Researcher: The target is the tRNA-binding domain of the phenylalanine--tRNA ligase beta subunit from Parasynechococcus marenigrum.

Target sequence: SARAKGVVVGFVKDREKHPNADKLSVCQVDIGSEESIQIVCGAKNVRAGLHVPVAMVGAELPAVNLTIKSGELRGVSSNGMICSLSELGLATESDGIAELDALTDELPALGAPVA

Starting minibinder sequence: MIKYIKMEDYPPEDVTIVKSEDPDVDAIIIIKGERYEAIADFANARAFLYDEDDNEVKVFLFGPEEYAYLEAVVNQ

Predicted starting complex, target first:
């Protein structure tokens, strides 16, 4: 079956409320590189300290027919996507982003492929 | 919680996209009579939807033609 490509383990280092959209979060996400990537996230469960699936720019998500692009939401740049299980094709529905910490006791290294 | 809604799953008459007068919202999207405030993610052809009676966040996926309509509405 078709699987997601370009999705890696990330760690949410920081989460702040979006300055121009009360329901969005601006997140700094560590994927094992020297610099964090900034991702705007709409999920209610996103918070600092989570290990999450991160679709990098250029990632392909066949379950939702998306190729991830860099962009801006309400004036704030977003350079990736924090994924739910349904976006990865691992569930038909999901409640927010996938919290990898709750799904396994043996997390892969930051930047390691997910799925 | 995030729920994906695919525009391709609805006939065109079930989906209306209009400009919002609220400066904090990109558009109003009405799906089968349910009204949502939308914040667009144009790069990924989707929008985050928020509704008054349910604090649930939904994500709405556009096809290429519907994405163009959203962009036209938001940028009028």
């Amino acid at each position: 079956s078709a699987r997601a490509k370009g999705v890696v383990v990330g760690f949410v280092k920081d989460r702040e409320k979006h300055p121009n959209a009360d329901k969005l979060s601006v997140c700094q996400v560590d994927i094992g590189s020297e610099e964090s990537i900034q991702i705007v996230c709409g999920a209610k469960n996103v918070r600092a300290g989570l290990h999450v699936p991160v679709a990098m720019v250029g990632a392909e998500l066949p379950a939702v027919n998306l190729t991830i692009k860099s962009g801006e939401l309400r004036g704030v740049s977003s350079n990736g996507m924090i994924c739910s299980l349904s976006e990865l094709g691992l569930a038909t529905e999901s409640d927010g982003i996938a919290e990898l910490d709750a799904l396994t006791d043996e997390l892969p290294a930051l930047g390691a492929p997910v799925a | 919680m995030i729920k994906y809604i695919k525009m391709e799953d609805y006939p065109p008459e079930d989906v209306t996209i209009v400009k919002s007068e609220d400066p904090d919202v990109d558009a109003i999207i009405i799906i089968k009579g349910e009204r949502y405030e939308a914040i667009a993610d144009f790069a990924n052809a989707r929008a985050f939807l928020y509704d008054e009676d349910d604090n649930e966040v939904k994500v709405f996926l556009f096809g290429p033609e519907e994405y163009a309509y959203l962009e036209a509405v938001v940028n009028q």

Modeller: Nothing here is measured; every structure and every effect on binding is a model's prediction.

Researcher: Tyr4, on the binder's first strand, rests against target Val64 and Glu87 and hydrogen-bonds to the latter. What would you expect from Tyr4 to Trp?

Modeller: Expect weaker binding, likely. The model cannot place this mutant reliably, so its contacts are unknown. The larger indole ring may not fit where the tyrosine sits.

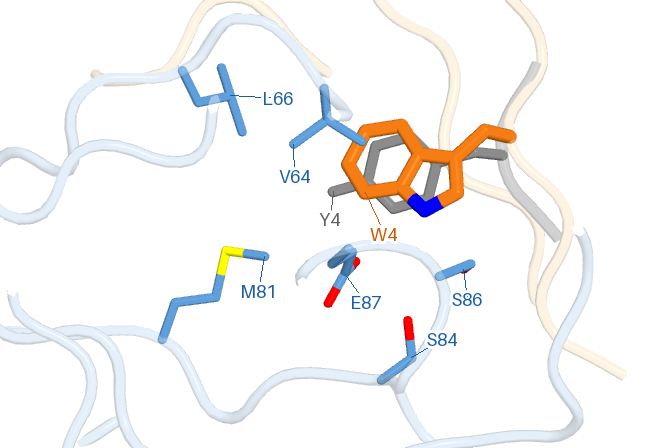
Binder Tyr4 to Trp, with the old side chain gray, the new one orange, and target residues including Val64 and Glu87 blue. Dashes in these pictures mark polar contacts in a single prediction; a bond that most other predictions lack is treated as absent in the text.

Researcher: Binder loop residue Asn55 only grazes target Lys44. Can Asn55 to Glu be regarded as beneficial?

Modeller: No, it is predicted to be inconsequential. Binder Met1 picks up contact with target Glu93, but the glutamate hardly reaches Lys44, so the opposite charges probably contribute little.

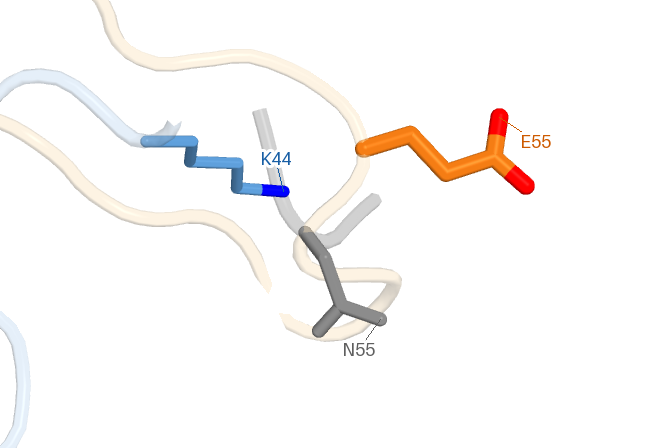
Binder Asn55 to Glu, with target Lys44.

Researcher: Ala43, in a binder loop, lightly brushes target Lys69, Ser70 and Gly71. Does Ala43 to Leu improve complementarity?

Modeller: No, predicted binding worsens, and no dependable bound arrangement emerges. Leucine may crowd this stretch of the target, since a light contact need not mean spare room.

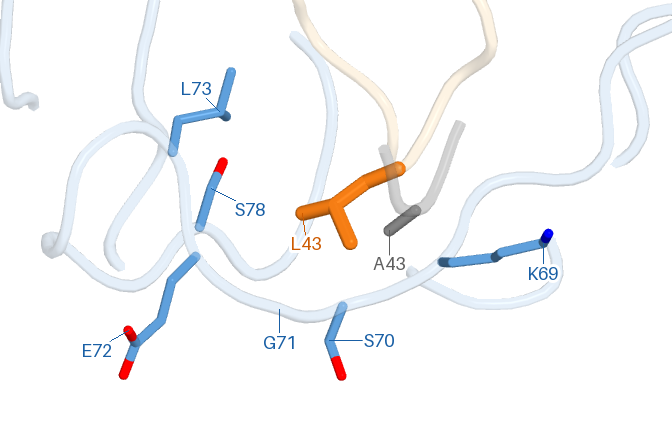
Binder Ala43 to Leu, with target residues including Lys69, Ser70 and Gly71.

Researcher: Back at binder Asn55, on the fringe of target Lys44, what would you expect from Asn55 to Trp?

Modeller: Expect roughly unchanged binding. The ring lies against target Lys23 and Lys44, but binder Ile2, Phe48 and Val57 lose their respective contacts with target Ala43, Gly42 and Lys44. The gains and losses may cancel.

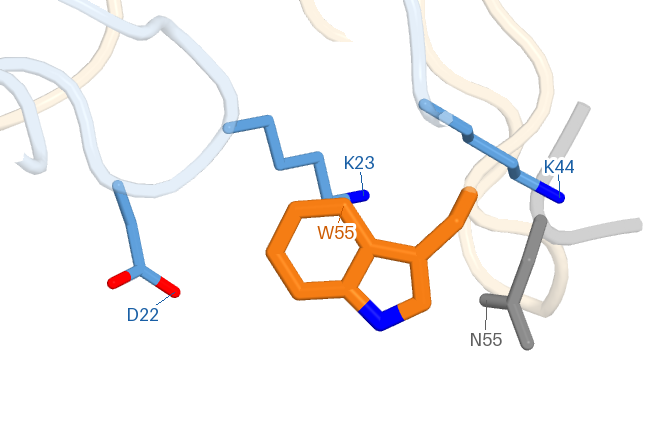
Binder Asn55 to Trp, with target Asp22, Lys23 and Lys44.

Researcher: Asp26, on the binder's third strand, forms a salt bridge with target Arg74. Is Asp26 to Leu beneficial?

Modeller: No, it is predicted to be highly detrimental, and the complex becomes uncertain. Leucine is similar in size to aspartate but offers the arginine neither charge nor hydrogen bonds, which probably explains the loss.

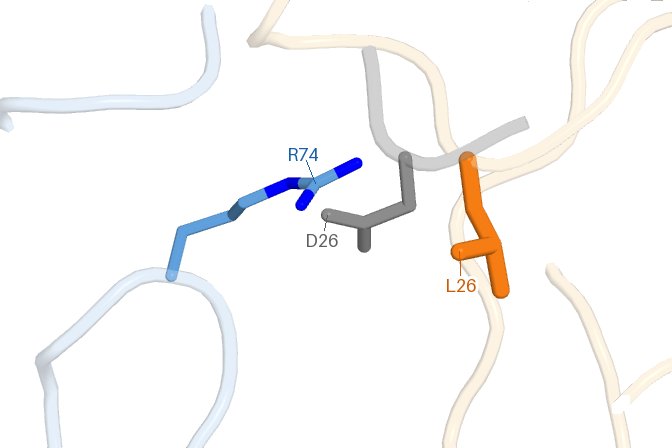
Binder Asp26 to Leu, with target Arg74.

Researcher: Val57, on the binder's sixth strand, leans on target Lys44. Does Val57 to Ala improve the fit?

Modeller: No, modelled binding is about the same. Alanine just skims target Gly42, while binder Ile2 leaves target Ala43 and binder Met1 meets target Glu93. The valine's contact appears dispensable.

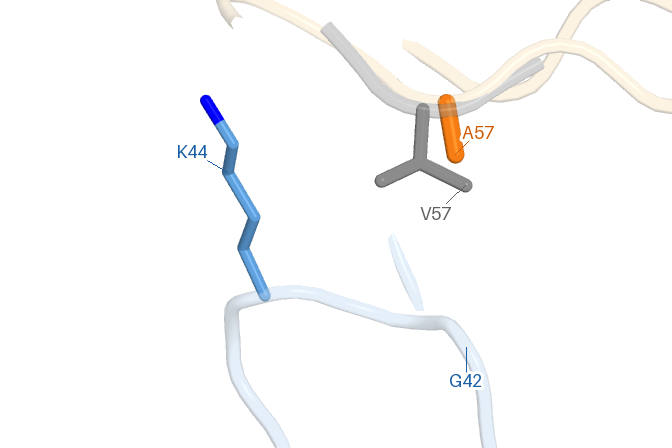
Binder Val57 to Ala, with target Gly42 and Lys44.

Researcher: What would you expect from binder Asp26 to Ser, which puts a small polar group in place of the salt bridge to target Arg74?

Modeller: Expect much weaker binding, with no trustworthy placement of the binder. A short, neutral hydroxyl apparently cannot stand in for a carboxylate, so polarity alone seems insufficient.

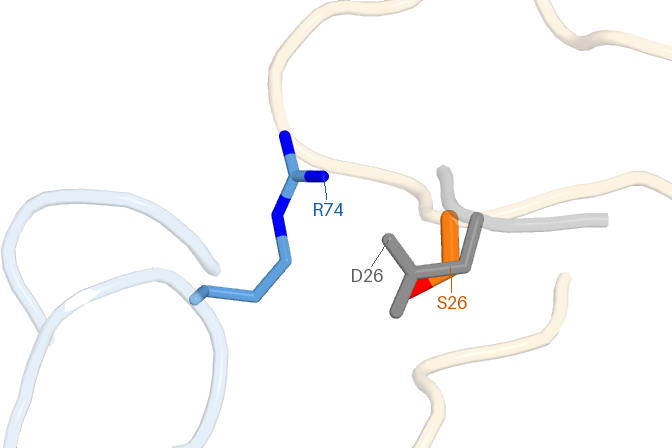
Binder Asp26 to Ser, with target Arg74.

Researcher: Ile2, in the binder's N-terminal loop, contacts target Ala43 and Gly96. Does Ile2 to Arg improve complementarity?

Modeller: No, predicted binding is essentially unchanged. Arginine lies against target Glu87 and forms a salt bridge with it, and its backbone hydrogen-bonds to that of target Ser94. Binder Met1 also reaches target Glu93. However, binder Phe48 and Val57 lose target Gly42 and Lys44, which may offset those gains.

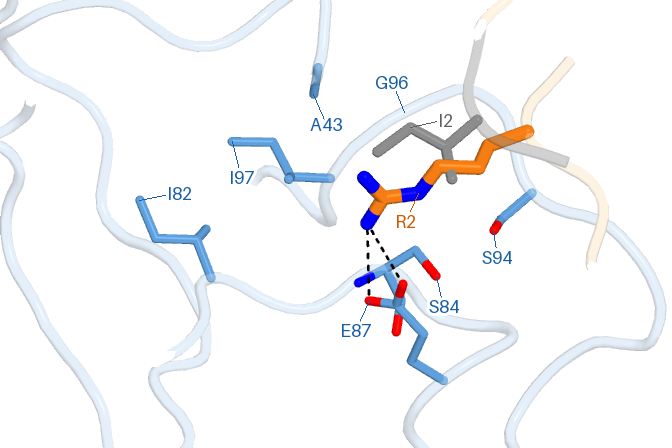
Binder Ile2 to Arg, with target residues including Ala43, Glu87, Ser94 and Gly96.

Researcher: An aromatic ring can stack on arginine. Can binder Asp26 to Trp, replacing the charged partner of target Arg74, be regarded as beneficial?

Modeller: No, the prediction is that it is detrimental. The bound structure is too uncertain to show any stacking, and the ring seemingly fails to make up for the missing charge.

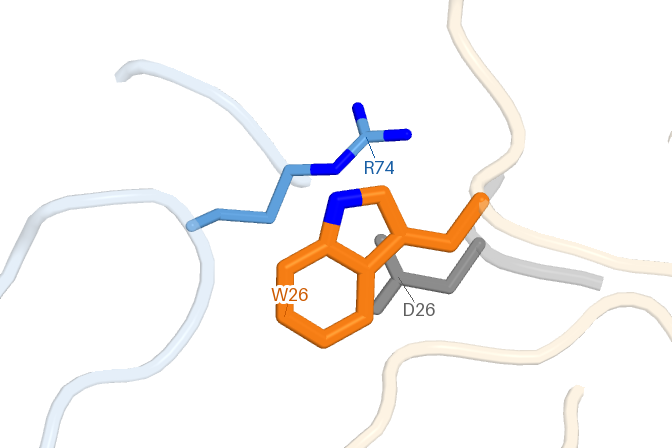
Binder Asp26 to Trp, with target Arg74.

Researcher: What would you expect from binder Tyr4 to Lys, given the tyrosine's contact with target Val64 and hydrogen bond to target Glu87?

Modeller: Expect little change in binding. Lysine keeps the Val64 contact and hydrogen-bonds to the backbone of target Ala63, while binder Met1 gains target Ser94. The bond to Glu87 thus looks replaceable, and a flexible chain may fit where tryptophan's bulk does not.

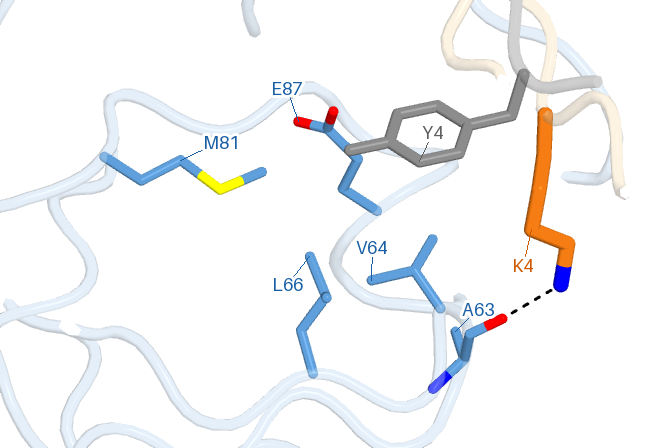
Binder Tyr4 to Lys, with target residues including Ala63, Val64 and Glu87.

Researcher: Binder loop residue Asp24 makes only glancing contact with target Asn20 and Arg74. Does Asp24 to Met improve complementarity?

Modeller: Yes, predicted binding improves greatly, and this mutant replaces the starting design as the current lead. Methionine lies along target Asn20, Ala21 and Asp22. The backbone of binder Val25 gains a hydrogen bond to target Arg74, though binder Ile2 loses target Ala43. A flexible, uncharged chain probably suits this target loop better than a carboxylate near Asp22.

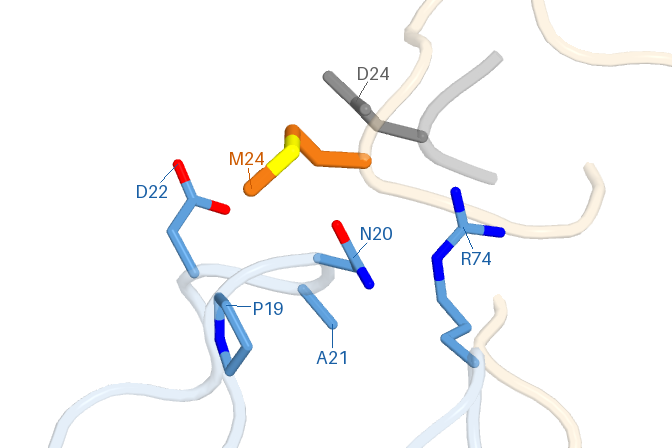
Binder Asp24 to Met, with target residues including Asn20, Ala21, Asp22 and Arg74.

Researcher: In that lead, binder loop residue Glu56 scarcely meets target Lys44. Is Glu56 to Leu beneficial?

Modeller: Yes, it is predicted to be beneficial, and it joins Met24 in the current lead. Leucine only brushes target Gly42 and Ala43. Elsewhere, binder Met1 gains target Ser94 and Asp95, binder Ile2 shifts from target Gly96 to Asp95, and binder Phe48 loses target Gly42. The leucine's own contacts explain little, so the effect may be indirect.

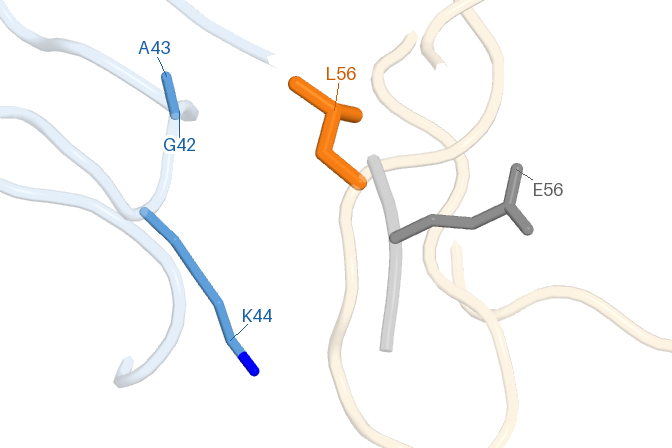
Binder Glu56 to Leu, with target Gly42, Ala43 and Lys44.

Researcher: Tyr67, on the binder's helix, has no consistent contact with the target. Does Tyr67 to Leu improve the interface?

Modeller: Yes, computed binding improves, so the current lead now carries Leu67 too. Leucine makes no lasting target contact either, and the hydrogen bond from binder Val25 to target Arg74 disappears. The contacts do not explain this gain.

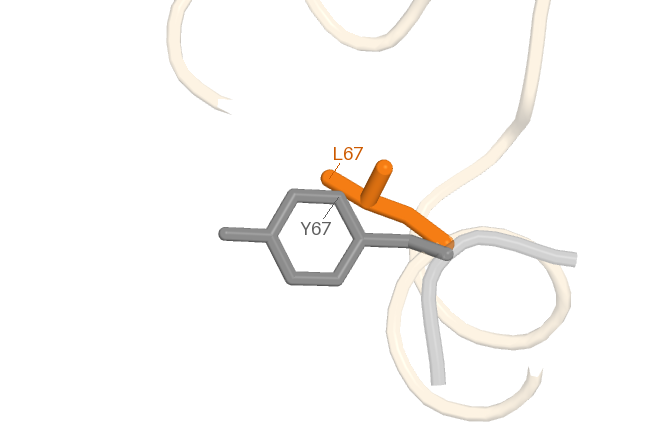
Binder Tyr67 to Leu, with no target residue near enough to draw.

Researcher: Binder Met24 still lies along target Asn20, Ala21 and Asp22. What would you expect from reverting it, Met24 to Asp?

Modeller: Expect weaker binding, so methionine stays. Aspartate keeps the Ala21 contact but brings its negative charge close to Asp22, and binder Arg46 loses a contact that the lead makes with target Met81. Both repulsion and reduced packing plausibly contribute.

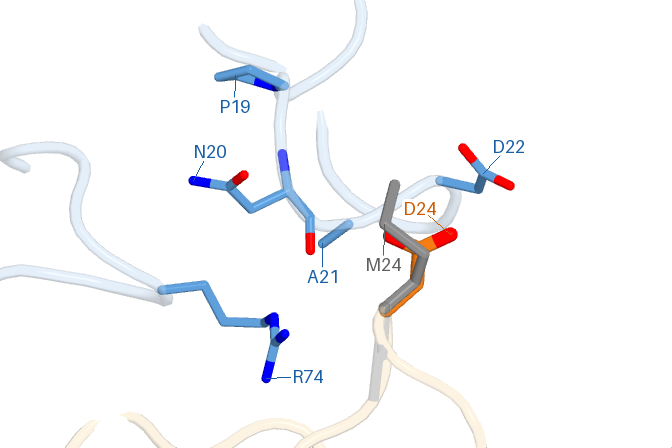
Binder Met24 to Asp, with target residues including Asn20, Ala21 and Asp22.

Researcher: In the current lead, binder Asp26 both rests against target Arg74 and pairs with its charge. Can Asp26 to Gly be regarded as beneficial?

Modeller: No, it is modelled as detrimental. Glycine retains only a marginal contact with the arginine. As with the other replacements here, losing the salt bridge is the likely cause, and glycine may also loosen the strand.

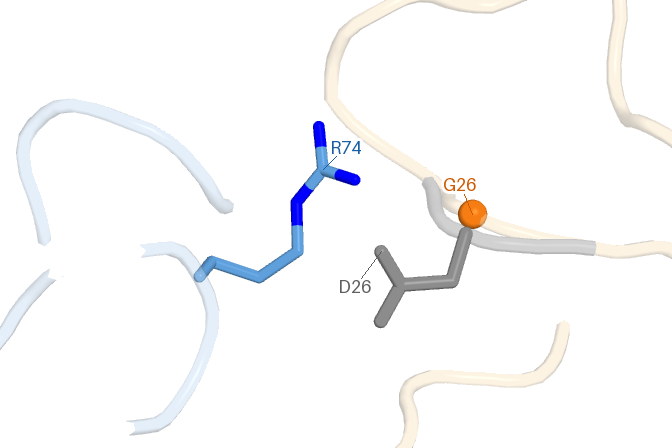
Binder Asp26 to Gly, with target Arg74.

Researcher: Binder Ile2 now touches target Asp95 and shares a backbone hydrogen bond with target Ser94. Does Ile2 to Leu improve complementarity?

Modeller: No, predicted binding stays about level. The backbone bond survives while the Asp95 contact goes. Binder Tyr4 gains target Leu66, and binder Arg46 loses target Met81. A bond between backbones needs no particular side chain, which may explain the tolerance.

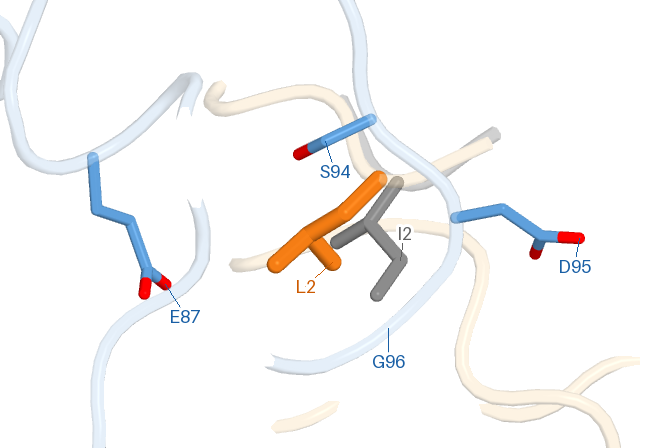
Binder Ile2 to Leu, with target residues including Ser94 and Asp95.

Researcher: With binder Ile2 retained beside target Ser94 and Asp95, what would you expect from the bulkier Ile2 to Phe?

Modeller: Expect much the same binding. Phenylalanine keeps the backbone bond and spreads over target Ser84, Glu87, Ser94 and Gly96. Binder Tyr4 gains target Leu66, and binder Arg46 trades target Met81 for a salt bridge with Glu87. Extra contact around this terminal loop seems to add little.

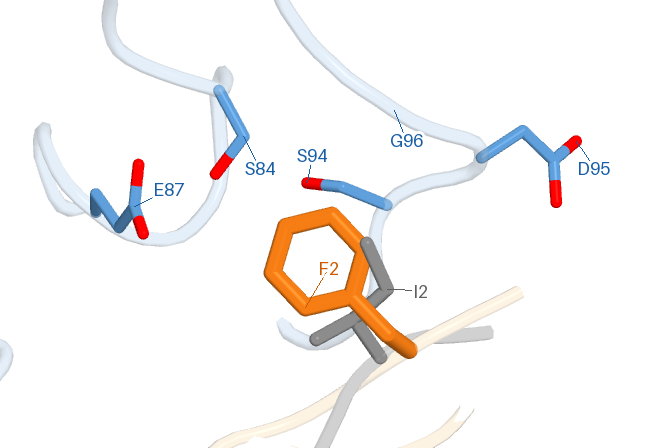
Binder Ile2 to Phe, with target residues including Ser84, Glu87, Ser94 and Gly96.

Researcher: Met1, at the tip of that binder loop, sits against target Glu93. Is Met1 to Arg beneficial?

Modeller: No, it is expected to be inconsequential. Arginine keeps the contact, adds a salt bridge to Glu93 and makes a backbone hydrogen bond to target Asp95. At a chain end, the costs of shedding water and ordering a long side chain may cancel the attraction.

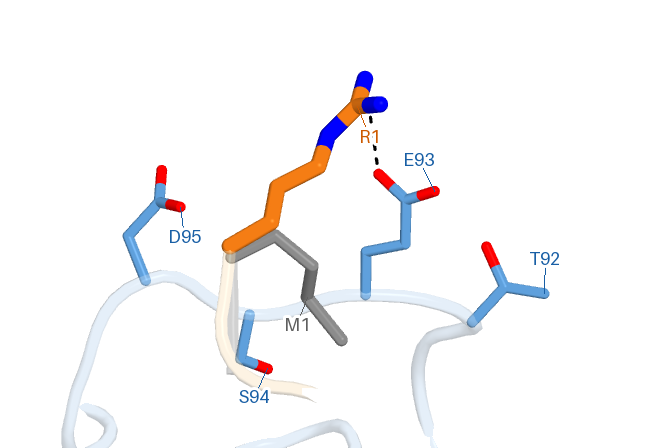
Binder Met1 to Arg, with target residues including Glu93 and Asp95.

Researcher: In the current lead, binder Asn55 hydrogen-bonds to target Lys44. What would you expect from Asn55 to Glu in this setting?

Modeller: Expect roughly unchanged binding. Glutamate now settles against Lys44 and forms a salt bridge, but binder Asp53 loses its backbone hydrogen bond to that lysine, and binder Arg46 loses target Met81. It looks like an even exchange.

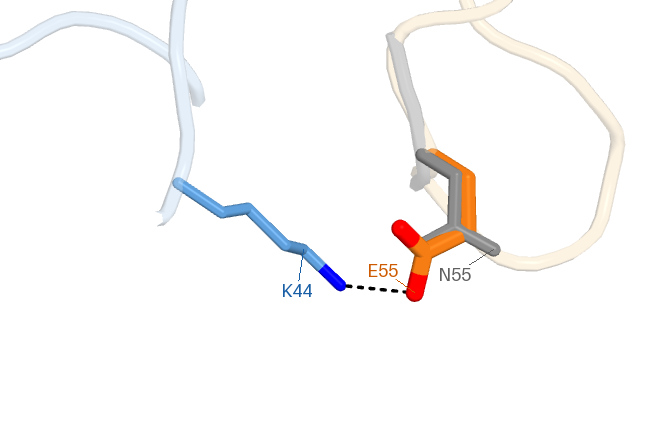
Binder Asn55 to Glu, with target Lys44.

Researcher: Which design comes out best overall?

Modeller: The one combining Asp24 to Met, Glu56 to Leu and Tyr67 to Leu. It is predicted to bind far better than the start, and its interface is modelled with confidence.

Final sequence: MIKYIKMEDYPPEDVTIVKSEDPMVDAIIIIKGERYEAIADFANARAFLYDEDDNLVKVFLFGPEELAYLEAVVNQ

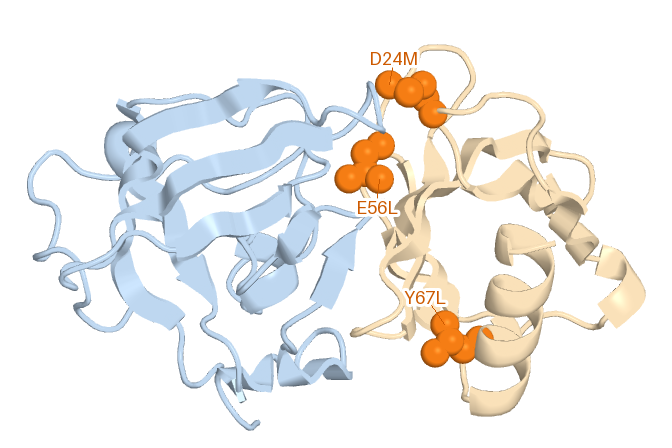
The whole final complex, with the target pale blue, the binder pale orange, and side chains that differ from the start as orange spheres.

Researcher: What does this target want from a binder?

Modeller: The predictions most clearly favor aspartate at binder position 26, paired with target Arg74, and an uncharged, flexible methionine at position 24, along the target loop from Asn20 to Asp22. They also favor leucine at binder positions 56 and 67, for reasons the contacts leave open.

The rest of the modelled interface combines nonpolar packing with polar partners for the target's lysines. Binder Ile39 and Phe48 cover target Leu24, with Phe48 also meeting target Leu73. Binder Glu37 and Asp54 form salt bridges with target Lys23, binder Tyr50 rests against it, and binder Asp53 and Asn55 hydrogen-bond to target Lys44. Of these binder residues only Asn55 is varied, so the importance of the others is inferred from structure alone.

Binder positions 1, 2, 55 and 57 tolerate the replacements discussed, though even new salt bridges bring no clear predicted gain, and position 4 accepts tyrosine or lysine. The predictions argue against tryptophan at binder position 4, leucine at 43, a negative charge at 24 and, above all, giving up the carboxylate at 26.